# Tuning a nanobody against a bacterial GIY-YIG protein

The target was a bacterial GIY-YIG domain-containing protein. The binding site combined an exposed strand with neighbouring helices and loops, offering both backbone hydrogen-bonding groups and hydrophobic side chains.

Target sequence: MNRAWIYIVLCSDGSYYVGSTTDLEQRINDHNSSRYEGYTSSRLPVKLLWSSEFSDIRYAFEYERKIKKWSRAKKEALMRGDYDLLHILSRSTAMKERRSV

Starting nanobody: QVQLQESGGGLVQPGGSLRLSCAASGFTFRLYNMYWVRQAPEKGLEWVSTIFPEGDTTYYKDSVKGRFTVSRDNAKNTLYLQMNSLKPEDAAQYYCATNLGSPTGALYRGQGTQVTVSS

Predicted complex (target, then binder):
């Protein structure tokens, strides 16, 4: 069983970056040492704002891909834990039927 | 192995104060955003407060702003909620929580601690 994370960082330009990893602390260090090429390499330093842990890396990859496409408002609702707002912003029939937190 | 254990609840008069604590174990606490949620009788879970991993960014439900203060001590793996000017509508079972698993599913939470505000 392998531990995996999805995470959201704040970039230096105020944007959010969503990623996934099997070693969260090392990945944040890689971002900030310019060892991780891509979106964040021109927007350093990054600051960890939010994470969620999985016991199955495939679920972490799947959720990373979904959350990466979310609006800024949805990402902020997620990080804040505002599930009522997140549900409204998601507009899912299945999620609409779940009215608890 | 992950455990969240809330304490500090009790009976208090309106206008009183309580400080809740949450002891965390089984995960690297300093890397996780933490939440306080509450549940009153006949109601669903209600978000109360959020604190980011480094403790420098906090959010509150509007009805508790200015009365509640969330904080954390990452060296002690402990989350706190200072509740001042308590009102009858604040009476609830209070839970600390964090993300484990689906980000759109229910948060992982402890067993809770009861806060009762009696007139």
């Amino acid at each position: 069983m392998n531990r995996a994370w999805i995470y959201i960082v704040l970039c230096s330009d105020g944007s959010y970056y969503v990623g996934s990893t099997t070693d969260l602390e090392q990945r944040i260090n890689d971002h900030n040492s310019s060892r991780y090429e891509g979106y964040t390499s021109s927007r350093l330093p990054v600051k960890l704002l939010w994470s969620s842990e999985f016991s199955d890396i495939r679920y972490a990859f799947e959720y990373e891909r979904k959350i990466k496409k979310w609006s800024r408002a949805k990402k902020e609702a997620l990080m804040r834990g505002d599930y009522d707002l997140l549900h409204i912003l998601s507009r899912s029939t299945a999620m609409k039927e779940r009215r608890s937190v | 192995q992950v455990q969240l254990q809330e304490s500090g609840g009790g009976l208090v008069q309106p206008g009183g104060s309580l400080r809740l604590s949450c002891a965390a174990s089984g995960f690297t606490f300093r890397l996780y955003n933490m939440y306080w949620v509450r549940q009153a009788p006949e109601k669903g879970l209600e978000w109360v407060s959020t604190i980011f991993p480094e403790g420098d960014t906090t959010y509150y439900k509007d009805s508790v702003k200015g009365r509640f203060t969330v904080s954390r001590d990452n060296a002690k793996n402990t989350l706190y909620l200072q509740m001042n000017s308590l009102k009858p509508e604040d009476a609830a079972q209070y839970y600390c929580a964090t993300n484990l698993g689906s980000p759109t599913g229910a948060l992982y939470r402890g067993q809770g601690t009861q806060v009762t505000v009696s007139s």

Every structure and outcome here was computed, and none was confirmed by experiment. Each variant was compared with its parent, the best design up to that point, and only improvements were carried forward.

## Variant 1: Gly101

With methionine in place of Gly101 in CDR3, predicted affinity held steady. Methionine kept glycine's backbone hydrogen bond to target Glu53 and packed against target Arg3 and Glu53, but lost the bond to target Ser52. Binder Ser102 also gained a backbone bond to Glu53, so gains and losses may have cancelled.

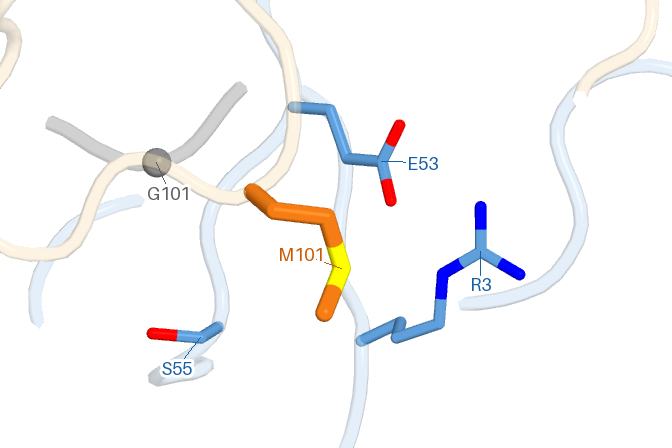
Methionine (new, orange) in place of Gly101 (old, gray), with target Arg3, Glu53 and Ser55 (blue). Dashes in these pictures mark polar contacts in a single prediction; the discussion ignores those that don't recur across predictions.

## Variant 2: Asn33 and Tyr35

Aspartate in place of Asn33 and threonine in place of Tyr35, both in CDR1, rendered the binder far less potent in the prediction. Asn33 had hydrogen-bonded to the backbone of target Ser51, while Tyr35 bonded to target Trp50 and the Met79 backbone. No reliable pose emerged. Threonine was probably too short to do tyrosine's job, though the new charge could also have hurt.

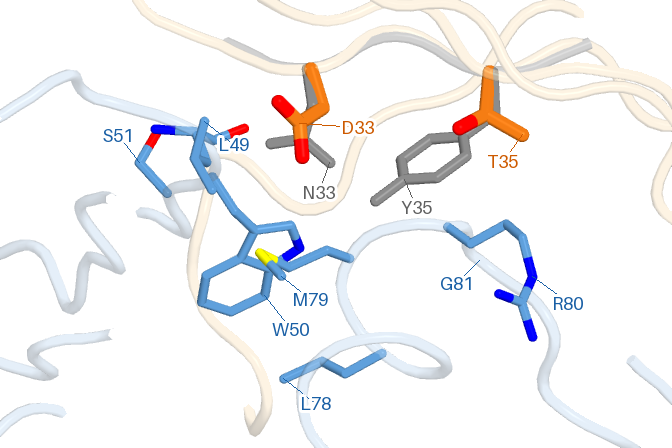
Aspartate and threonine in place of Asn33 and Tyr35, overlaid on the parent's pose near target Trp50, Ser51 and Met79.

## Variant 3: Tyr35

In the presence of tryptophan in place of Tyr35, modelled binding appeared greatly diminished. Besides making its hydrogen bonds, tyrosine had rested against target Arg80 and Gly81. The variant could not be placed confidently, suggesting that a larger ring without the hydroxyl was a poor substitute.

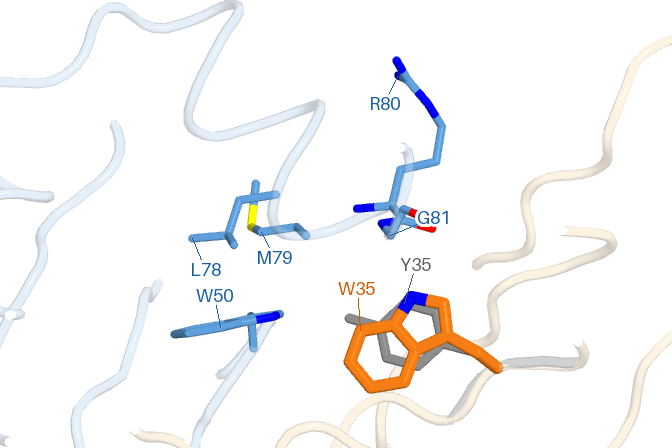
Tryptophan in place of Tyr35, overlaid on the parent's pose near target Trp50, Met79 and Arg80.

## Variant 4: Leu107

When tryptophan was introduced in place of Leu107 in CDR3, binding was predicted to weaken sharply. Leucine had only grazed target Tyr83, so lost contacts hardly explained the drop. The bulky ring may not have fitted, but there was no dependable pose to check.

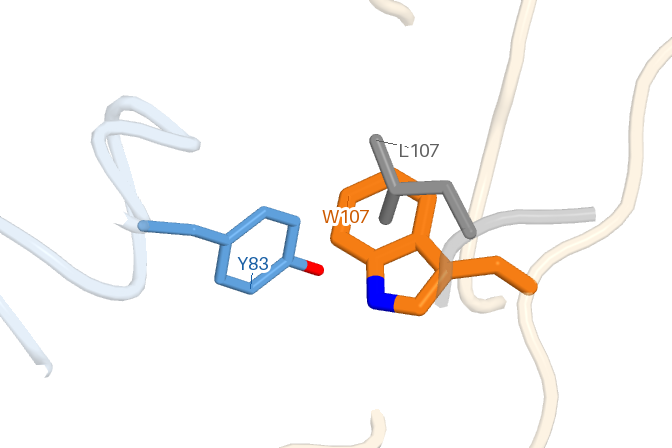
Tryptophan in place of Leu107, overlaid on the parent's pose beside target Tyr83.

## Variant 5: Tyr32 and Tyr59

Phenylalanine in place of both Tyr32 (CDR1) and Tyr59 (CDR2) was worth a look, because it impaired predicted binding. Tyr32 had hydrogen-bonded to target Trp5 and Glu53, whereas Tyr59 lay against target Arg80. That made the Tyr32 hydroxyl the likelier loss, although the pose was uncertain and neither replacement was tried alone.

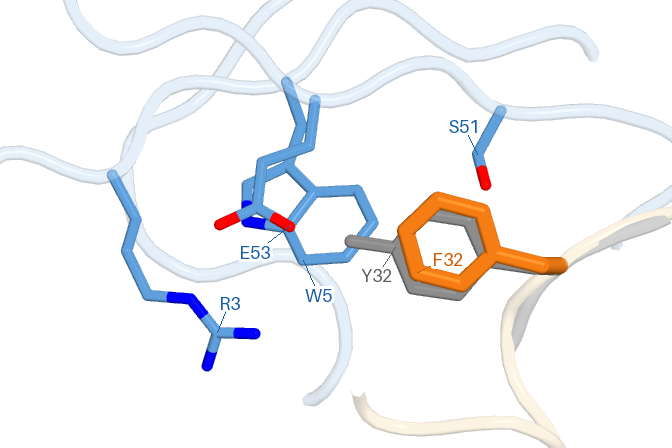
Phenylalanine in place of Tyr32, with target Trp5 and Glu53.

## Variant 6: Tyr32 and Ser102

For phenylalanine in place of Tyr32 and glycine in place of Ser102 (CDR3), predicted affinity was compromised. Phe32 packed against target Glu53 without either of tyrosine's hydrogen bonds. Gly102 exchanged serine's hydrogen bond and packing with target Tyr63 for a backbone bond to target Ser52. The pose shifted, bringing binder Leu107 against target Leu89. Either replacement could have been responsible.

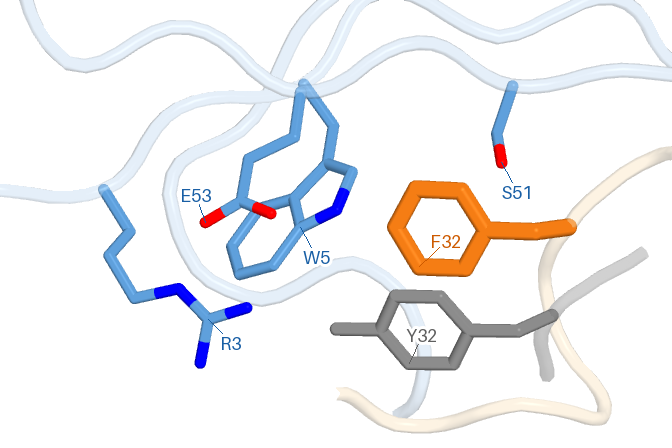
Phenylalanine in place of Tyr32, with target Arg3, Trp5, Ser51 and Glu53.

## Variant 7: Pro53

With asparagine in place of Pro53 in CDR2, computed affinity improved. Proline had leaned on target Leu48 and Leu49, whereas asparagine hydrogen-bonded to the Leu48 backbone, plausibly a better match for an exposed strand. Binder Asn33 moved its bond from the backbone of target Ser51 to that of Leu49, and binder Tyr35 lost its bond to target Trp50. This variant became the parent.

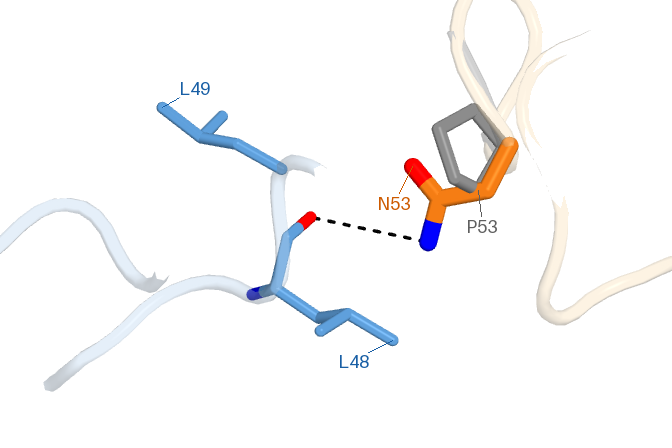
Asparagine in place of Pro53, with target Leu48 and Leu49.

## Variant 8: Asn99 and Ser102

Threonine in place of Asn99 and aspartate in place of Ser102, both in CDR3, made the binder more potent as modelled. Thr99 kept the packing against target Trp50 and Ser52 and added hydrogen bonds to the target backbone at Ser51 and Glu53. Asp102 preserved serine's contacts with target Tyr63. The added bonds may have helped, but the credit could not be divided. Both replacements were carried forward.

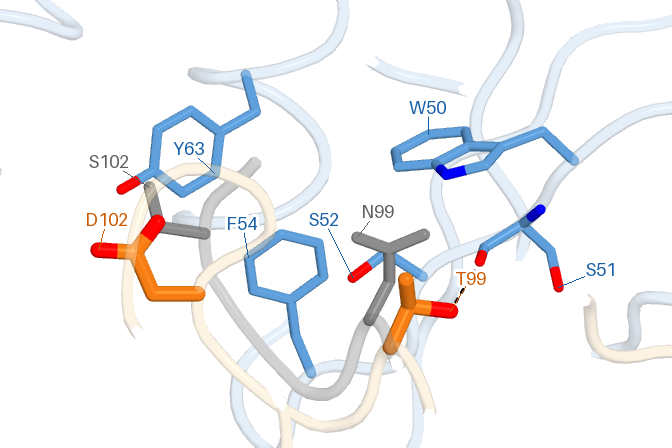
Threonine and aspartate in place of Asn99 and Ser102, with target Trp50, Ser51, Ser52 and Tyr63.

## Variant 9: Tyr35 and Asp56

With leucine in place of Tyr35 and threonine in place of Asp56 (CDR2), predicted binding appeared much diminished. Leucine had no hydroxyl to offer the backbone of target Met79, and threonine had no charge to sustain the salt bridge with target Lys47. Either loss might explain why no trustworthy pose was found.

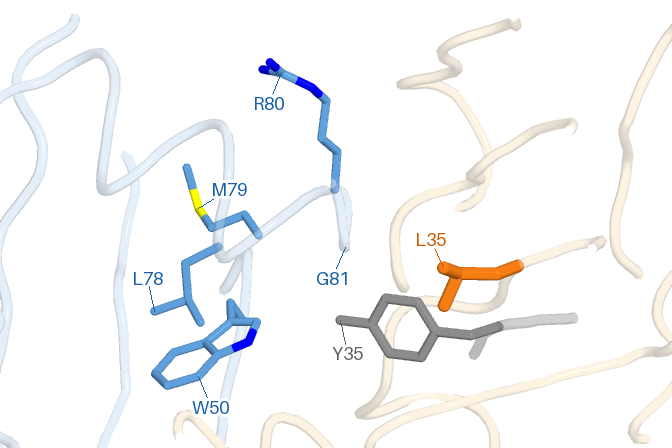
Leucine in place of Tyr35, with target Trp50, Met79, Arg80 and Gly81.

## Variant 10: Asn53

When proline was put back in place of Asn53, binding was predicted to weaken. The hydrogen bond to the backbone of target Leu48 gave way to packing against target Leu49. Proline cannot donate a hydrogen bond, so this single reversal supported the value of a donor here.

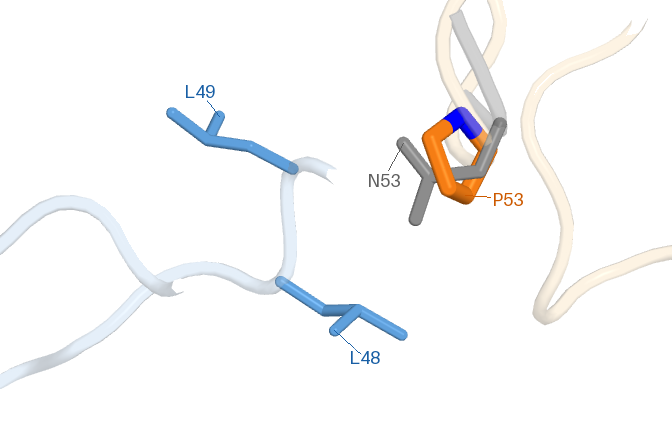
Proline in place of Asn53, with target Leu48 and Leu49.

## Variant 11: Thr104 and Ala106

Asparagine in place of Thr104 with leucine in place of Ala106, both in CDR3, was worth a look, because predicted binding hardly moved. Position 104 lost its faint contacts. Unlike alanine, Leu106 nestled against target Phe54, Tyr63, Leu86 and Leu89, and the pose shifted. The contacts did not explain why this extra hydrophobic packing brought no net gain.

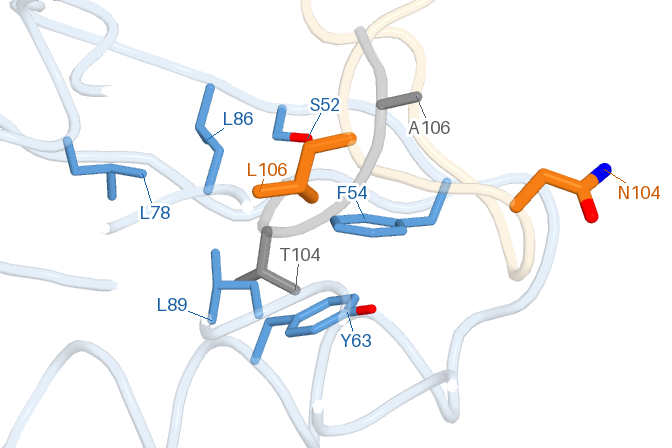
Asparagine and leucine in place of Thr104 and Ala106, with target Phe54, Tyr63, Leu86 and Leu89.

## Variant 12: Tyr59 and Gly105

For lysine in place of Tyr59 and tryptophan in place of Gly105 (CDR3), expected affinity was severely compromised. Tyr59 had packed against target Arg80, and Gly105 had just brushed target Tyr83. Lysine might have repelled the arginine, or tryptophan might have crowded the loop, but the pose was too uncertain to tell.

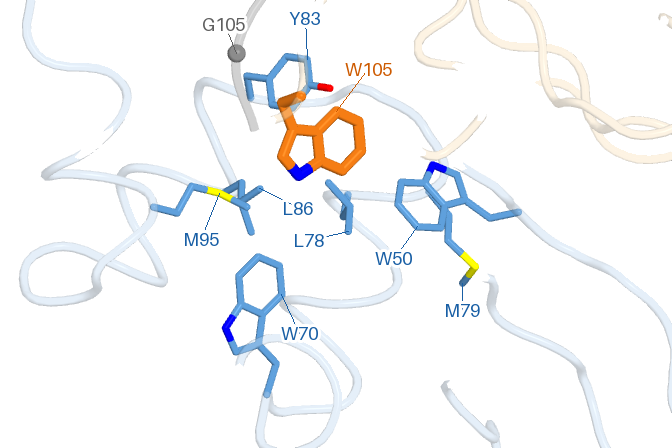
Tryptophan in place of Gly105, overlaid on the parent's pose near target Trp50, Trp70 and Tyr83.

## Variant 13: Tyr35 and Leu100

With aspartate in place of both Tyr35 and Leu100 (CDR3), predicted affinity declined steeply. The binder adopted a different pose, with Asp35 against target Phe61 and Asp100 in a salt bridge with target Arg27. Losing tyrosine's contacts, or putting an acid where leucine had touched target Glu53, could have disfavored the original arrangement.

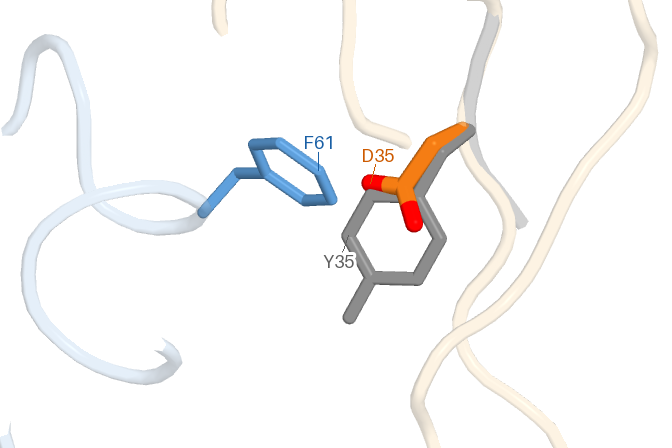
Aspartate in place of Tyr35, with target Phe61.

## Variant 14: Leu100 and Asp102

Histidine in place of Leu100 and leucine in place of Asp102 left the binder neither more nor less potent in the prediction. Histidine packed against target Glu53 as leucine had. Leu102 gave up the hydrogen bond and packing with target Tyr63 and only skimmed target Ser52 and Phe54. That bond therefore seemed dispensable, unless histidine compensated.

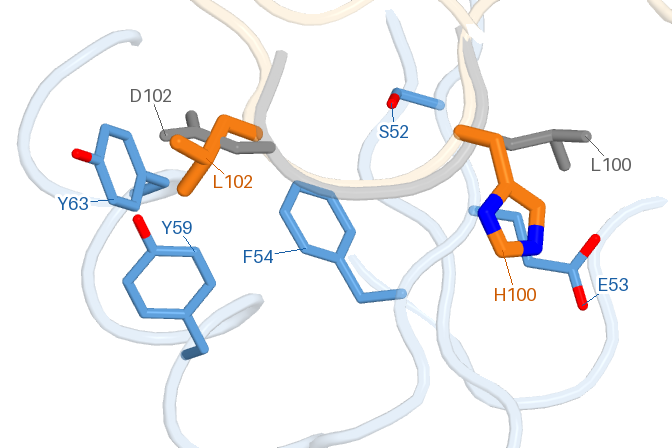
Histidine and leucine in place of Leu100 and Asp102, with target Glu53, Phe54 and Tyr63.

## Variant 15: Thr99 and Ala106

With asparagine in place of Thr99 and glycine in place of Ala106, modelled binding appeared enhanced. Asn99 kept the packing but traded threonine's two bonds to the target backbone for one to target Trp50. Gly106 lightly touched target Tyr83, where alanine had made no lasting contact. These contacts did not clearly explain the gain, though glycine may have eased the loop's conformation. This variant became the parent.

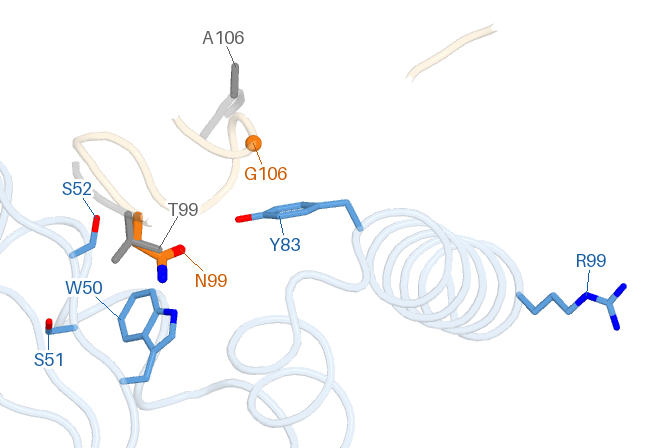
Asparagine and glycine in place of Thr99 and Ala106, with target Trp50, Ser52 and Tyr83.

## Variant 16: Asp102 and Gly106

When glycine was introduced in place of Asp102 and glutamate in place of Gly106, binding was predicted to weaken greatly. Gly102 bonded to the backbone of target Ser55 instead of engaging Tyr63, and Glu106 found no steady partner. Binder Pro103 lost contacts with target Trp50 and Tyr83, and binder Thr104 left target Trp70. One or both replacements probably unseated the CDR3 tip.

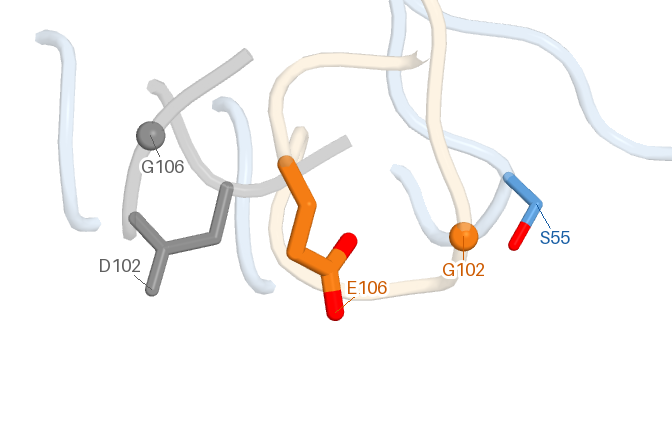
Glycine and glutamate in place of Asp102 and Gly106, with target Ser55.

## What this target wants from a binder

The best design was variant 15, predicted to bind far better than the starting nanobody. It carried asparagine in place of Pro53, aspartate in place of Ser102 and glycine in place of Ala106.

Final sequence: QVQLQESGGGLVQPGGSLRLSCAASGFTFRLYNMYWVRQAPEKGLEWVSTIFNEGDTTYYKDSVKGRFTVSRDNAKNTLYLQMNSLKPEDAAQYYCATNLGDPTGGLYRGQGTQVTVSS

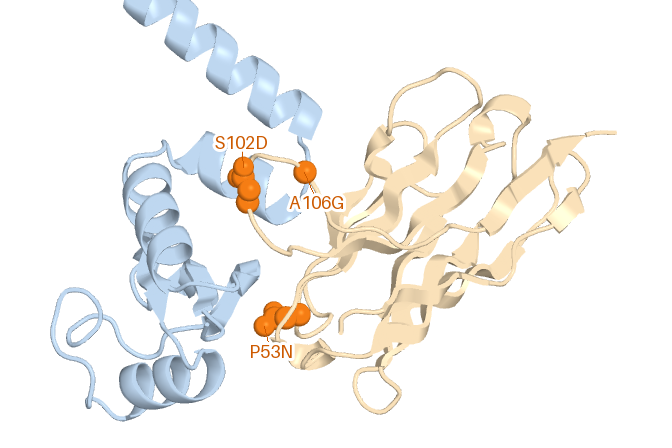
The final complex, with the target in pale blue, the binder in pale orange and side chains that differ from the start as orange spheres.

The predictions favored hydrogen bonds along the target's strand, from binder Asn53 and Asn33 at one end, through Asn99, to Gly101 and Tyr32 at the other. The evidence was cleanest for asparagine at position 53, which beat proline in both directions. They also favored tyrosine at binder position 35, against target Met79 to Gly81. Every variant lacking it fared far worse, including one with no other change.

Around this core, binder Glu54 and Asp56 paired with target Lys47, binder Tyr59 lay against target Arg80, and binder Pro103 covered the hydrophobic patch of target Trp50, Phe54, Tyr63 and Ile67. None of these was tested alone.

In CDR3, positions 100 to 102 tolerated some variety, although both variants with glycine at 102 lost ground. The predictions argued against tryptophan at 107 and, less certainly because the replacements came in pairs, against phenylalanine at 32, tryptophan at 105 and glutamate at 106.